# Minibinder design against a DUF1971 domain-containing protein

The target is a DUF1971 domain-containing protein from Alphaproteobacteria.

Target sequence: MPIPEGHVSTRRSPEFTQDTIPPALRQAHETTHDTWVVIHVLEGRLRYCTISPASETVLEPGRPGEIEPEVKHRVEPLGVVRFYLEFHYPPERHPTPNA

Starting binder: SPRERRLKRLFPKIERLFEQFEAAVEAKDEGAADRLHAQFMSTSEQFVALMKEMKDDGVKIKNELKNMEDWIILRMMVAYVPYVLFKKRMQ

Folding the sequences together gives this model.
């Protein structure tokens, strides 16, 4: 399902590597509050797994991952990787960029 | 509501803990950075758990509180990178 047209991208995570990825991202988790996430791989490969229904895909530069709110998922580095998360919020909640 | 008031009291504390953690890392104060990271994470987890409790109970959550949680979740990620790199230097 595509990100709703009115959602805005005002925040992003820092870059993560296989050595700095927060453990929570490697465990089943989900976003809430109508928040969509795009996973941008800058270097290497990242396995993206959903839980219900179960699926696996491999993310790499030029092949980002899009995560719907409330979808349980996890990620796993496939060796050396650099990636970051881009958060897309409903417009009424986060008009201010990362400050 | 009592839970809403608790969330509103927790948030400024979480903001201050994050600022203090950043300052400790910048000052290269290893003991303070470790302590403040733990306090920041623990207090942030209390906020997140209470929000989940309200959601599970079917409470309509105001946008103000959602914005606070979004800020917290991002800052938990932001804090982890310097924390883990800092810990690696101590090894």
């Amino acid at each position: 399902m595509p990100i709703p047209e009115g959602h805005v991208s005002t925040r992003r995570s820092p870059e993560f590597t296989q050595d700095t990825i927060p453990p929570a991202l490697r465990q089943a988790h989900e976003t809430t509050h109508d928040t969509w996430v795009v996973i941008h791989v800058l270097e290497g490969r990242l396995r993206y797994c959903t839980i219900s229904p179960a699926s696996e895909t491999v993310l790499e530069p030029g092949r980002p991952g899009e995560i719907e709110p409330e979808v349980k998922h996890r990620v796993e580095p496939l060796g050396v990787v650099r990636f970051y998360l881009e958060f897309h919020y409903p417009p009424e909640r986060h008009p201010t960029p990362n400050a | 509501s009592p839970r809403e008031r608790r969330l509103k009291r927790l948030f400024p504390k979480i903001e201050r803990l994050f600022e203090q953690f950043e300052a400790a890392v910048e000052a290269k104060d290893e003991g303070a950075a470790d302590r403040l990271h733990a306090q920041f994470m623990s207090t942030s987890e209390q906020f997140v758990a209470l929000m989940k409790e309200m959601k599970d109970d079917g409470v309509k959550i105001k946008n103000e509180l959602k914005n606070m949680e979004d800020w917290i979740i991002l800052r938990m990620m932001v804090a982890y990178v310097p924390y883990v790199l800092f810990k690696k230097r101590m090894q």

All structures and binding effects described here are computed, not measured.

## Contacts across the binder's helices

The first variant is K55→R/V78→G/Y80→F. In binder helix 2, K55 forms a salt bridge with target E70. In helix 3, V78 rests on target P14, and Y80 covers target T20, I21, P22 and P23. The variant ranks far worse than the starting design, and the model cannot place it reliably. Glycine removes a side chain and tends to loosen a helix, which may matter, but the three effects cannot be separated.

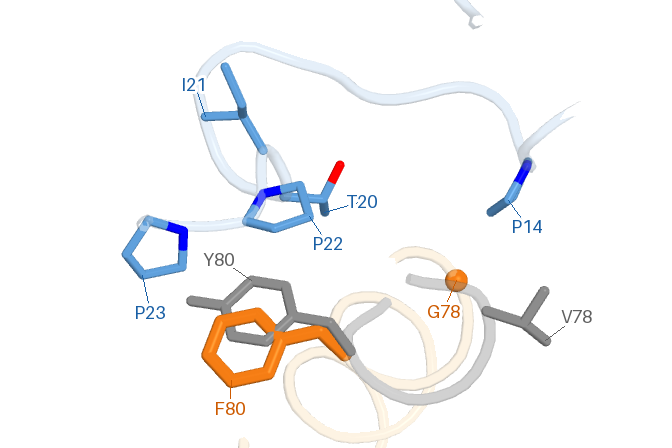
Y80→F and V78→G overlaid on the earlier pose near target P14 and T20 to P23, with old side chains gray, new ones orange and target residues blue. Here and below, any dashes link polar atoms that lie close in one sampled model; the text follows the consensus of the predictions, so the two can differ.

In N67→S/L74→S/Y80→R, binder N67 starts out hydrogen-bonded to the backbone of target R93 and touching H94, L74 lies against target R11, and Y80 covers the stretch from T20 to P23. By the model, this variant is far less likely to bind, and it has no dependable pose. Replacing two large, mostly nonpolar side chains with polar ones plausibly costs packing.

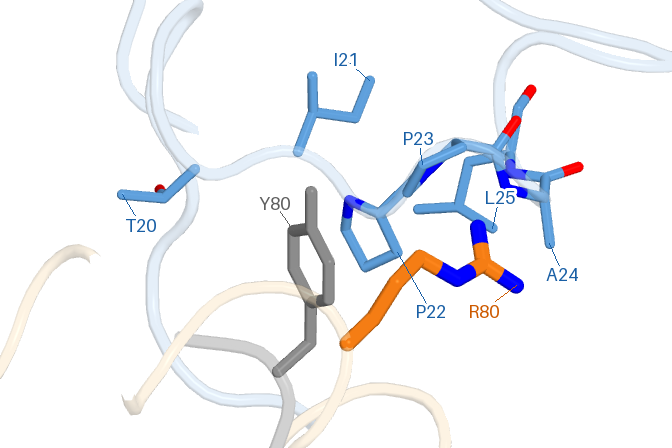
Y80→R overlaid on the earlier pose, beside target T20 to L25.

R6→E reverses a charge in binder helix 1, at a residue with no lasting target contact. It ranks about level with the starting design, which remains the current lead. The glutamate also stays clear of the target, probably explaining the indifference.

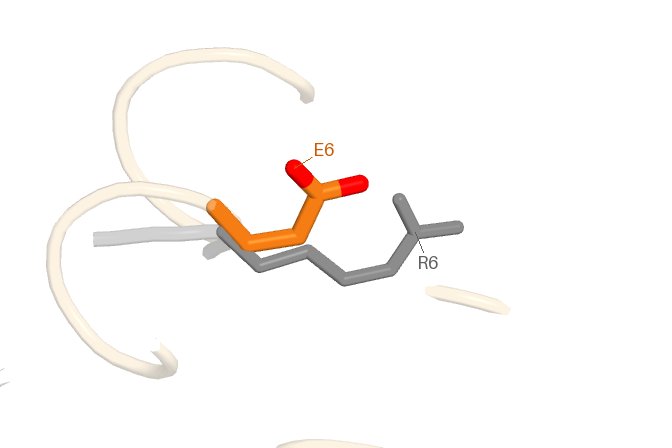
R6→E, with no target residue near enough to draw.

## The polar patch at target R93 and H94

N67→D alone alters the binder amide that bonds to the backbone of target R93 and touches H94. The result is far inferior by the score, with no reliable placement. Aspartate is nearly the same shape, but it is charged and cannot donate a side-chain hydrogen bond. The position therefore seems to need a donor, or at least a neutral group, despite the arginine nearby.

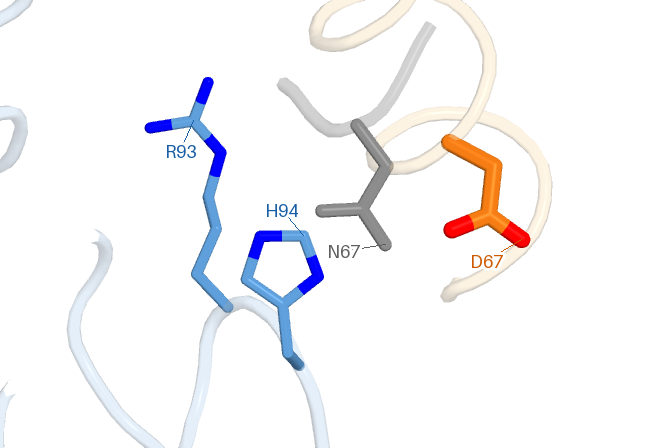
N67→D next to target R93 and H94.

N67→D/D70→S/V81→E adds two substitutions to that one. Binder D70 forms a salt bridge with target R93, hydrogen-bonds to H94 and leans on Y89, while V81 sits on target P14 and F16. This variant also ranks far worse and finds no settled pose. N67→D could account for that by itself, so little is learned about the other two.

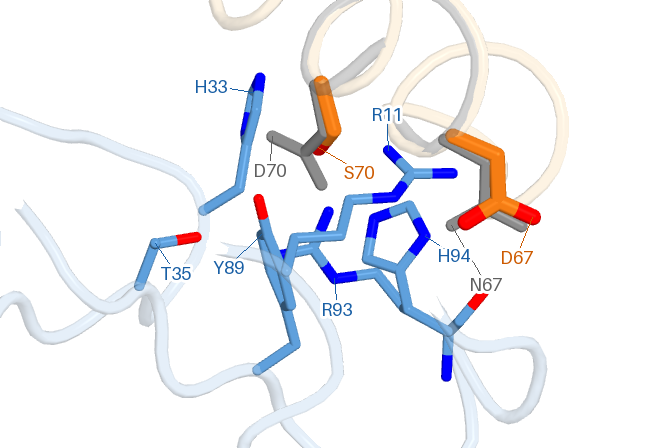
D70→S and N67→D overlaid on the earlier pose, among target R11, H33, Y89, R93 and H94.

D70→R changes only the binder aspartate held between target Y89, R93 and H94. The model rates it far less likely to bind and gives no trustworthy pose. A long, positive side chain cannot keep the salt bridge and would probably be repelled by R93.

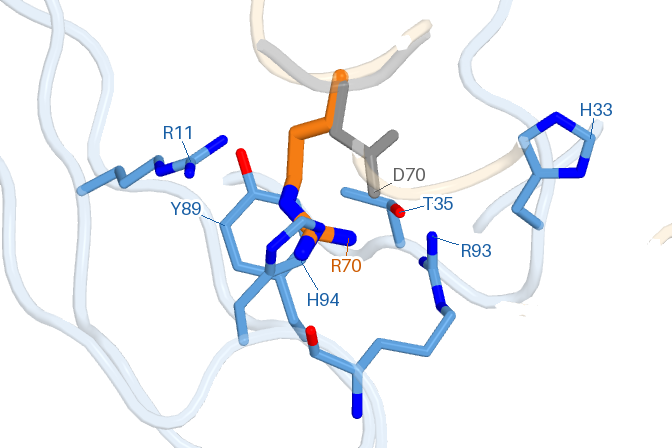
D70→R overlaid on the earlier pose, near target R11, Y89, R93 and H94.

N67→A/D70→F/V78→A replaces both binder residues that bond to target R93, along with the valine on target P14. It ranks far below the current lead, again without a credible placement. Neither alanine nor phenylalanine can supply those polar bonds, a likely cause, though V78→A may contribute.

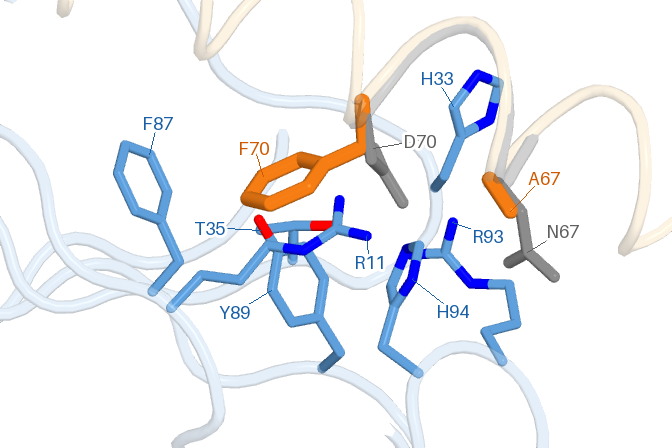
D70→F and N67→A overlaid on the earlier pose, near target F87, Y89, R93 and H94.

## The nonpolar surface around target F16

V78→M/Y80→V/V81→S alters the binder residues on target P14, on T20 to P23, and on P14 and F16, respectively. By the score it is far inferior, and its position on the target is uncertain. Valine and serine would cover less of this surface than the residues they replace, which may explain the drop.

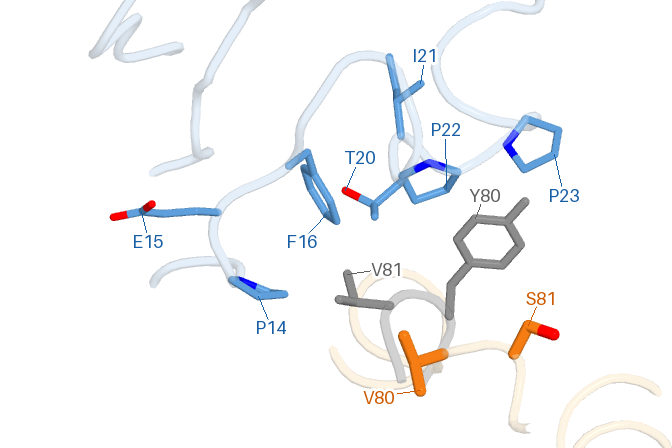
Y80→V and V81→S overlaid on the earlier pose, by target P14, F16 and T20 to P23.

Next comes N63→R/M77→Q/L85→A. Binder N63 touches target R93, M77 nestles against the target's F16, L85 and F87, and the binder's own L85 meets target T20. The variant ranks far worse, with no reliable pose. Each substitution has a possible cost: a positive charge beside R93, a polar amide among hydrophobic residues, and less cover for T20.

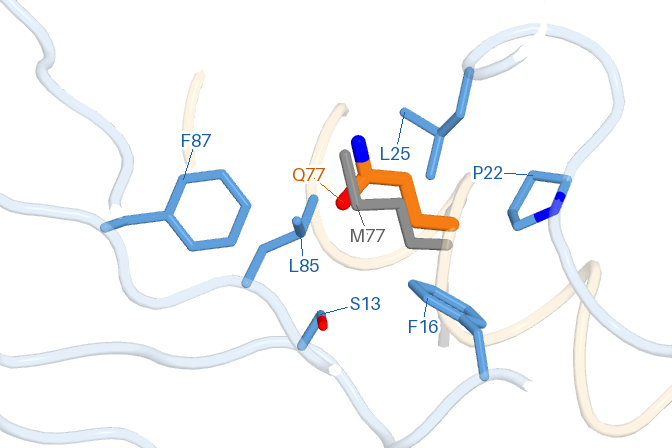
M77→Q overlaid on the earlier pose, among target F16, L85 and F87.

## From target H33 to D19

In K66→Y/E69→Y/I72→T, the original binder K66 lies along target H33 and R93, E69 hydrogen-bonds to H33, and I72 has no persistent target contact. This variant ranks better and becomes the current lead. Y66 keeps the contacts with H33 and R93, Y69 gives up the hydrogen bond and rests on target T32, and T72 stays off the target. Aromatic rings may suit this edge by offering broad packing surfaces, and losing the lysine removes a positive charge near R93. No substitution can be credited individually.

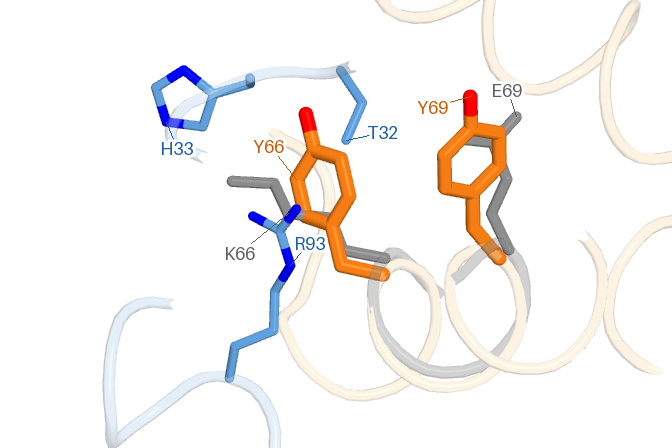
K66→Y and E69→Y beside target T32, H33 and R93.

On that lead, Y69→K/Y80→M/K88→E changes the binder tyrosine on target T32, the tyrosine over T20 to P23, and the lysine paired with target D19. It is far less likely to bind, by the model, and cannot be placed with confidence. Two rings disappear and an acid would face D19, any of which could be responsible.

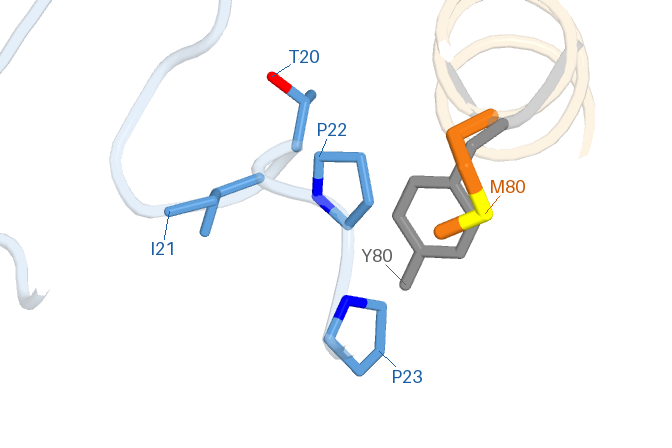
Y80→M overlaid on the earlier pose, against target T20 to P23.

D70→E lengthens the binder acid that contacts target Y89, R93 and H94. It ranks worse than the current lead. The glutamate keeps the R93 salt bridge and the Y89 contact but loses both its hydrogen bond and its packing with H94. Charge alone seems insufficient, with aspartate's shorter reach suiting both partners.

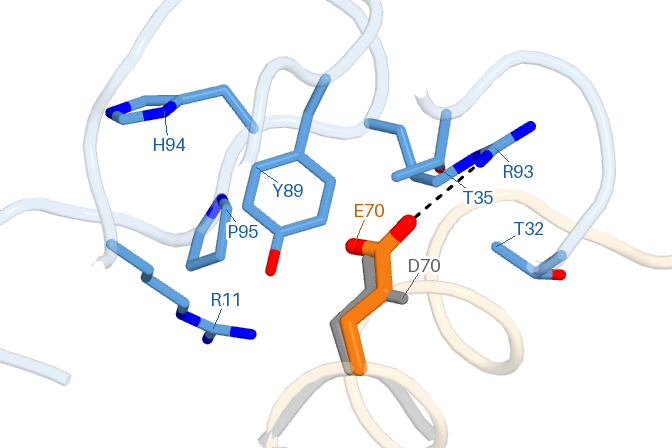
D70→E among target Y89, R93, H94 and P95.

N63→T/L74→A/L85→N affects binder residues touching target R93, R11 and T20, respectively. The variant is far inferior by the score. T63 and A74 keep their partners, but N85 only grazes T20. Elsewhere, binder D70 loses its hold on target H94, and V84 leaves T20. Reduced nonpolar bulk may let the helix shift, disturbing contacts beyond the substituted sites.

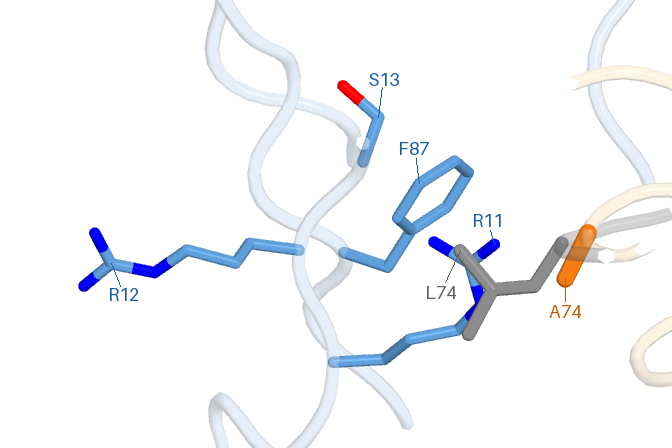
L74→A near target R11, R12, S13 and F87.

## Around target R11, P14 and D19

V81→Y enlarges a binder residue that, in the current lead, touches target P14, F16 and T20. It ranks far worse. The tyrosine reaches the same residues, but binder Y80 and V84 lose T20, and N67 loses target H94. The ring probably takes up too much room and displaces its neighbours.

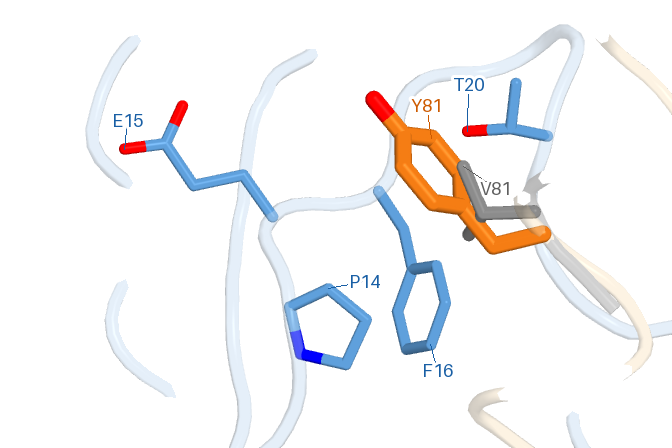
V81→Y against target P14, E15, F16 and T20.

V78→N puts a polar amide in place of the binder valine resting on target P14. The model finds this variant more likely to bind, and it becomes the current lead. N78 only brushes P14, while binder M77 gains contacts with target S13 and P14, and V84 loses T20. Easing the contact at 78 may let the helix settle with M77 closer to the target.

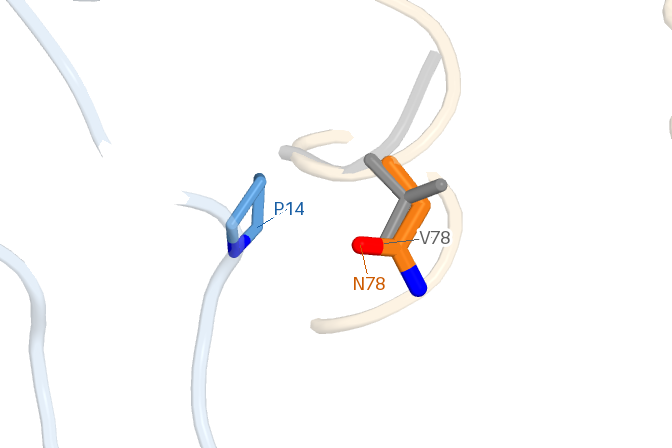
V78→N beside target P14.

D70→E/L74→F/M77→Y alters the binder acid at target Y89, R93 and H94, the leucine on R11, and the methionine now touching S13, P14, F16 and F87. It ranks worse. The new glutamate keeps its salt bridge but again loses H94, and F74 stays on R11. Y77 retains F16 and F87 while trading S13 and P14 for the target's P22, L25 and L85. Since D70→E is unfavorable alone, the two rings cannot be judged from this result.

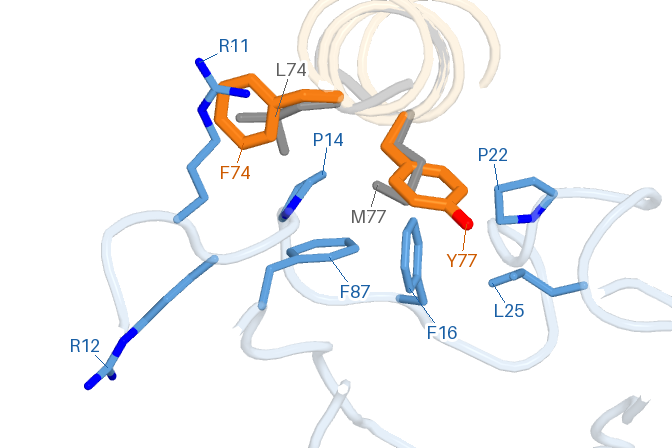
M77→Y and L74→F near target R11, P14, F16, P22, L25 and F87.

K60→E/K62→P/L74→I changes two binder loop lysines with no stable target contact, plus the leucine against target R11. Superior by the score, it takes over as the current lead. I74 touches target F87 as well as R11, and binder K55 gains a contact with target H33. E60 and P62 remain off the target. The branched isoleucine may fit more snugly, and proline may stiffen the loop before helix 3, but their shares in the gain are unknown.

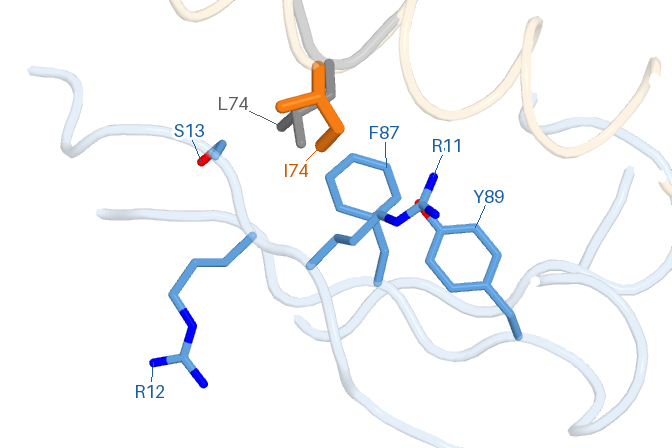
L74→I among target R11, R12, S13, F87 and Y89.

K88→R swaps the positive residue that links the binder to target D19. The ranking is essentially unchanged, and the current lead keeps its lysine. Arginine forms the same salt bridge, suggesting that either side chain serves.

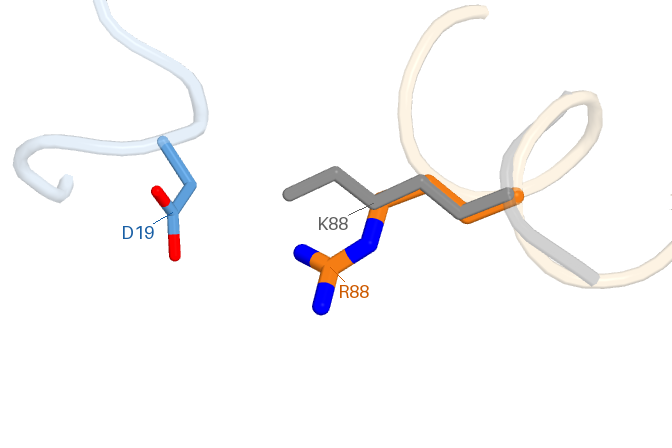
K88→R facing target D19.

N78→P replaces the binder asparagine that lightly touches target P14. By the model, the variant is far less likely to bind. Proline does sit against P14, but binder M77 loses P14, Y80 loses target T20, and N63 loses a hydrogen bond to the backbone of target E92. Lacking a backbone amide hydrogen, proline probably distorts the helix that carries these residues.

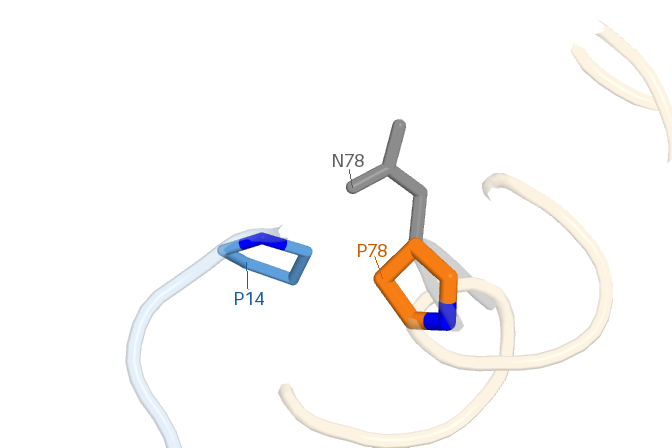
N78→P beside target P14.

## What the target favors

The best design carries K60→E/K62→P/K66→Y/E69→Y/I72→T/L74→I/V78→N. It ranks far better than the starting binder, and its interface is predicted with confidence.

Final binder: SPRERRLKRLFPKIERLFEQFEAAVEAKDEGAADRLHAQFMSTSEQFVALMKEMKDDGVEIPNELYNMYDWTIIRMMNAYVPYVLFKKRMQ

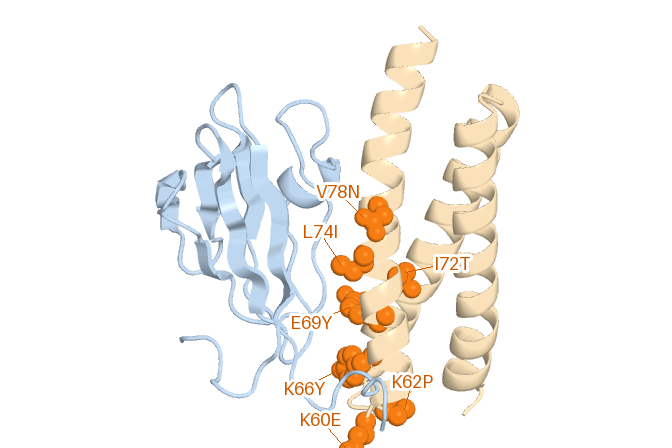
The final complex, with the target pale blue, the binder pale orange and side chains that differ from the start as orange spheres.

The predictions favor an unbroken helix 3 that joins a polar patch to a largely nonpolar surface. At the polar end, binder 70 does best as aspartate, pairing with target R93 and hydrogen-bonding to H94. Binder 67 favors asparagine over aspartate, and in the final model it bonds to target R11 and touches H94. Nearby, binder N63 bonds to the backbone of target E92, and K55 pairs with target E70. Tyrosines at binder 66 and 69 cover target H33, R93 and T32, though their support comes from a combined variant.

Further along, the favored arrangement has binder W71 and I74 on target R11, with I74 also reaching F87. Binder M77 packs against target S13, P14, F16 and F87, a compact V81 against P14, F16 and T20, and Y80 across T20 to P23. Binder L85 adds cover for T20. Every variant replacing Y80 ranks far worse, but each carries other substitutions too. Asparagine is preferred to valine at binder 78, and either lysine or arginine at 88 pairs with target D19.

The clearest things to avoid, by these predictions, are aspartate at binder 67, a positive or longer side chain at 70, a bulky ring at 81 and proline at 78. Combined variants also caution against small or polar replacements at 74, 77 and 85.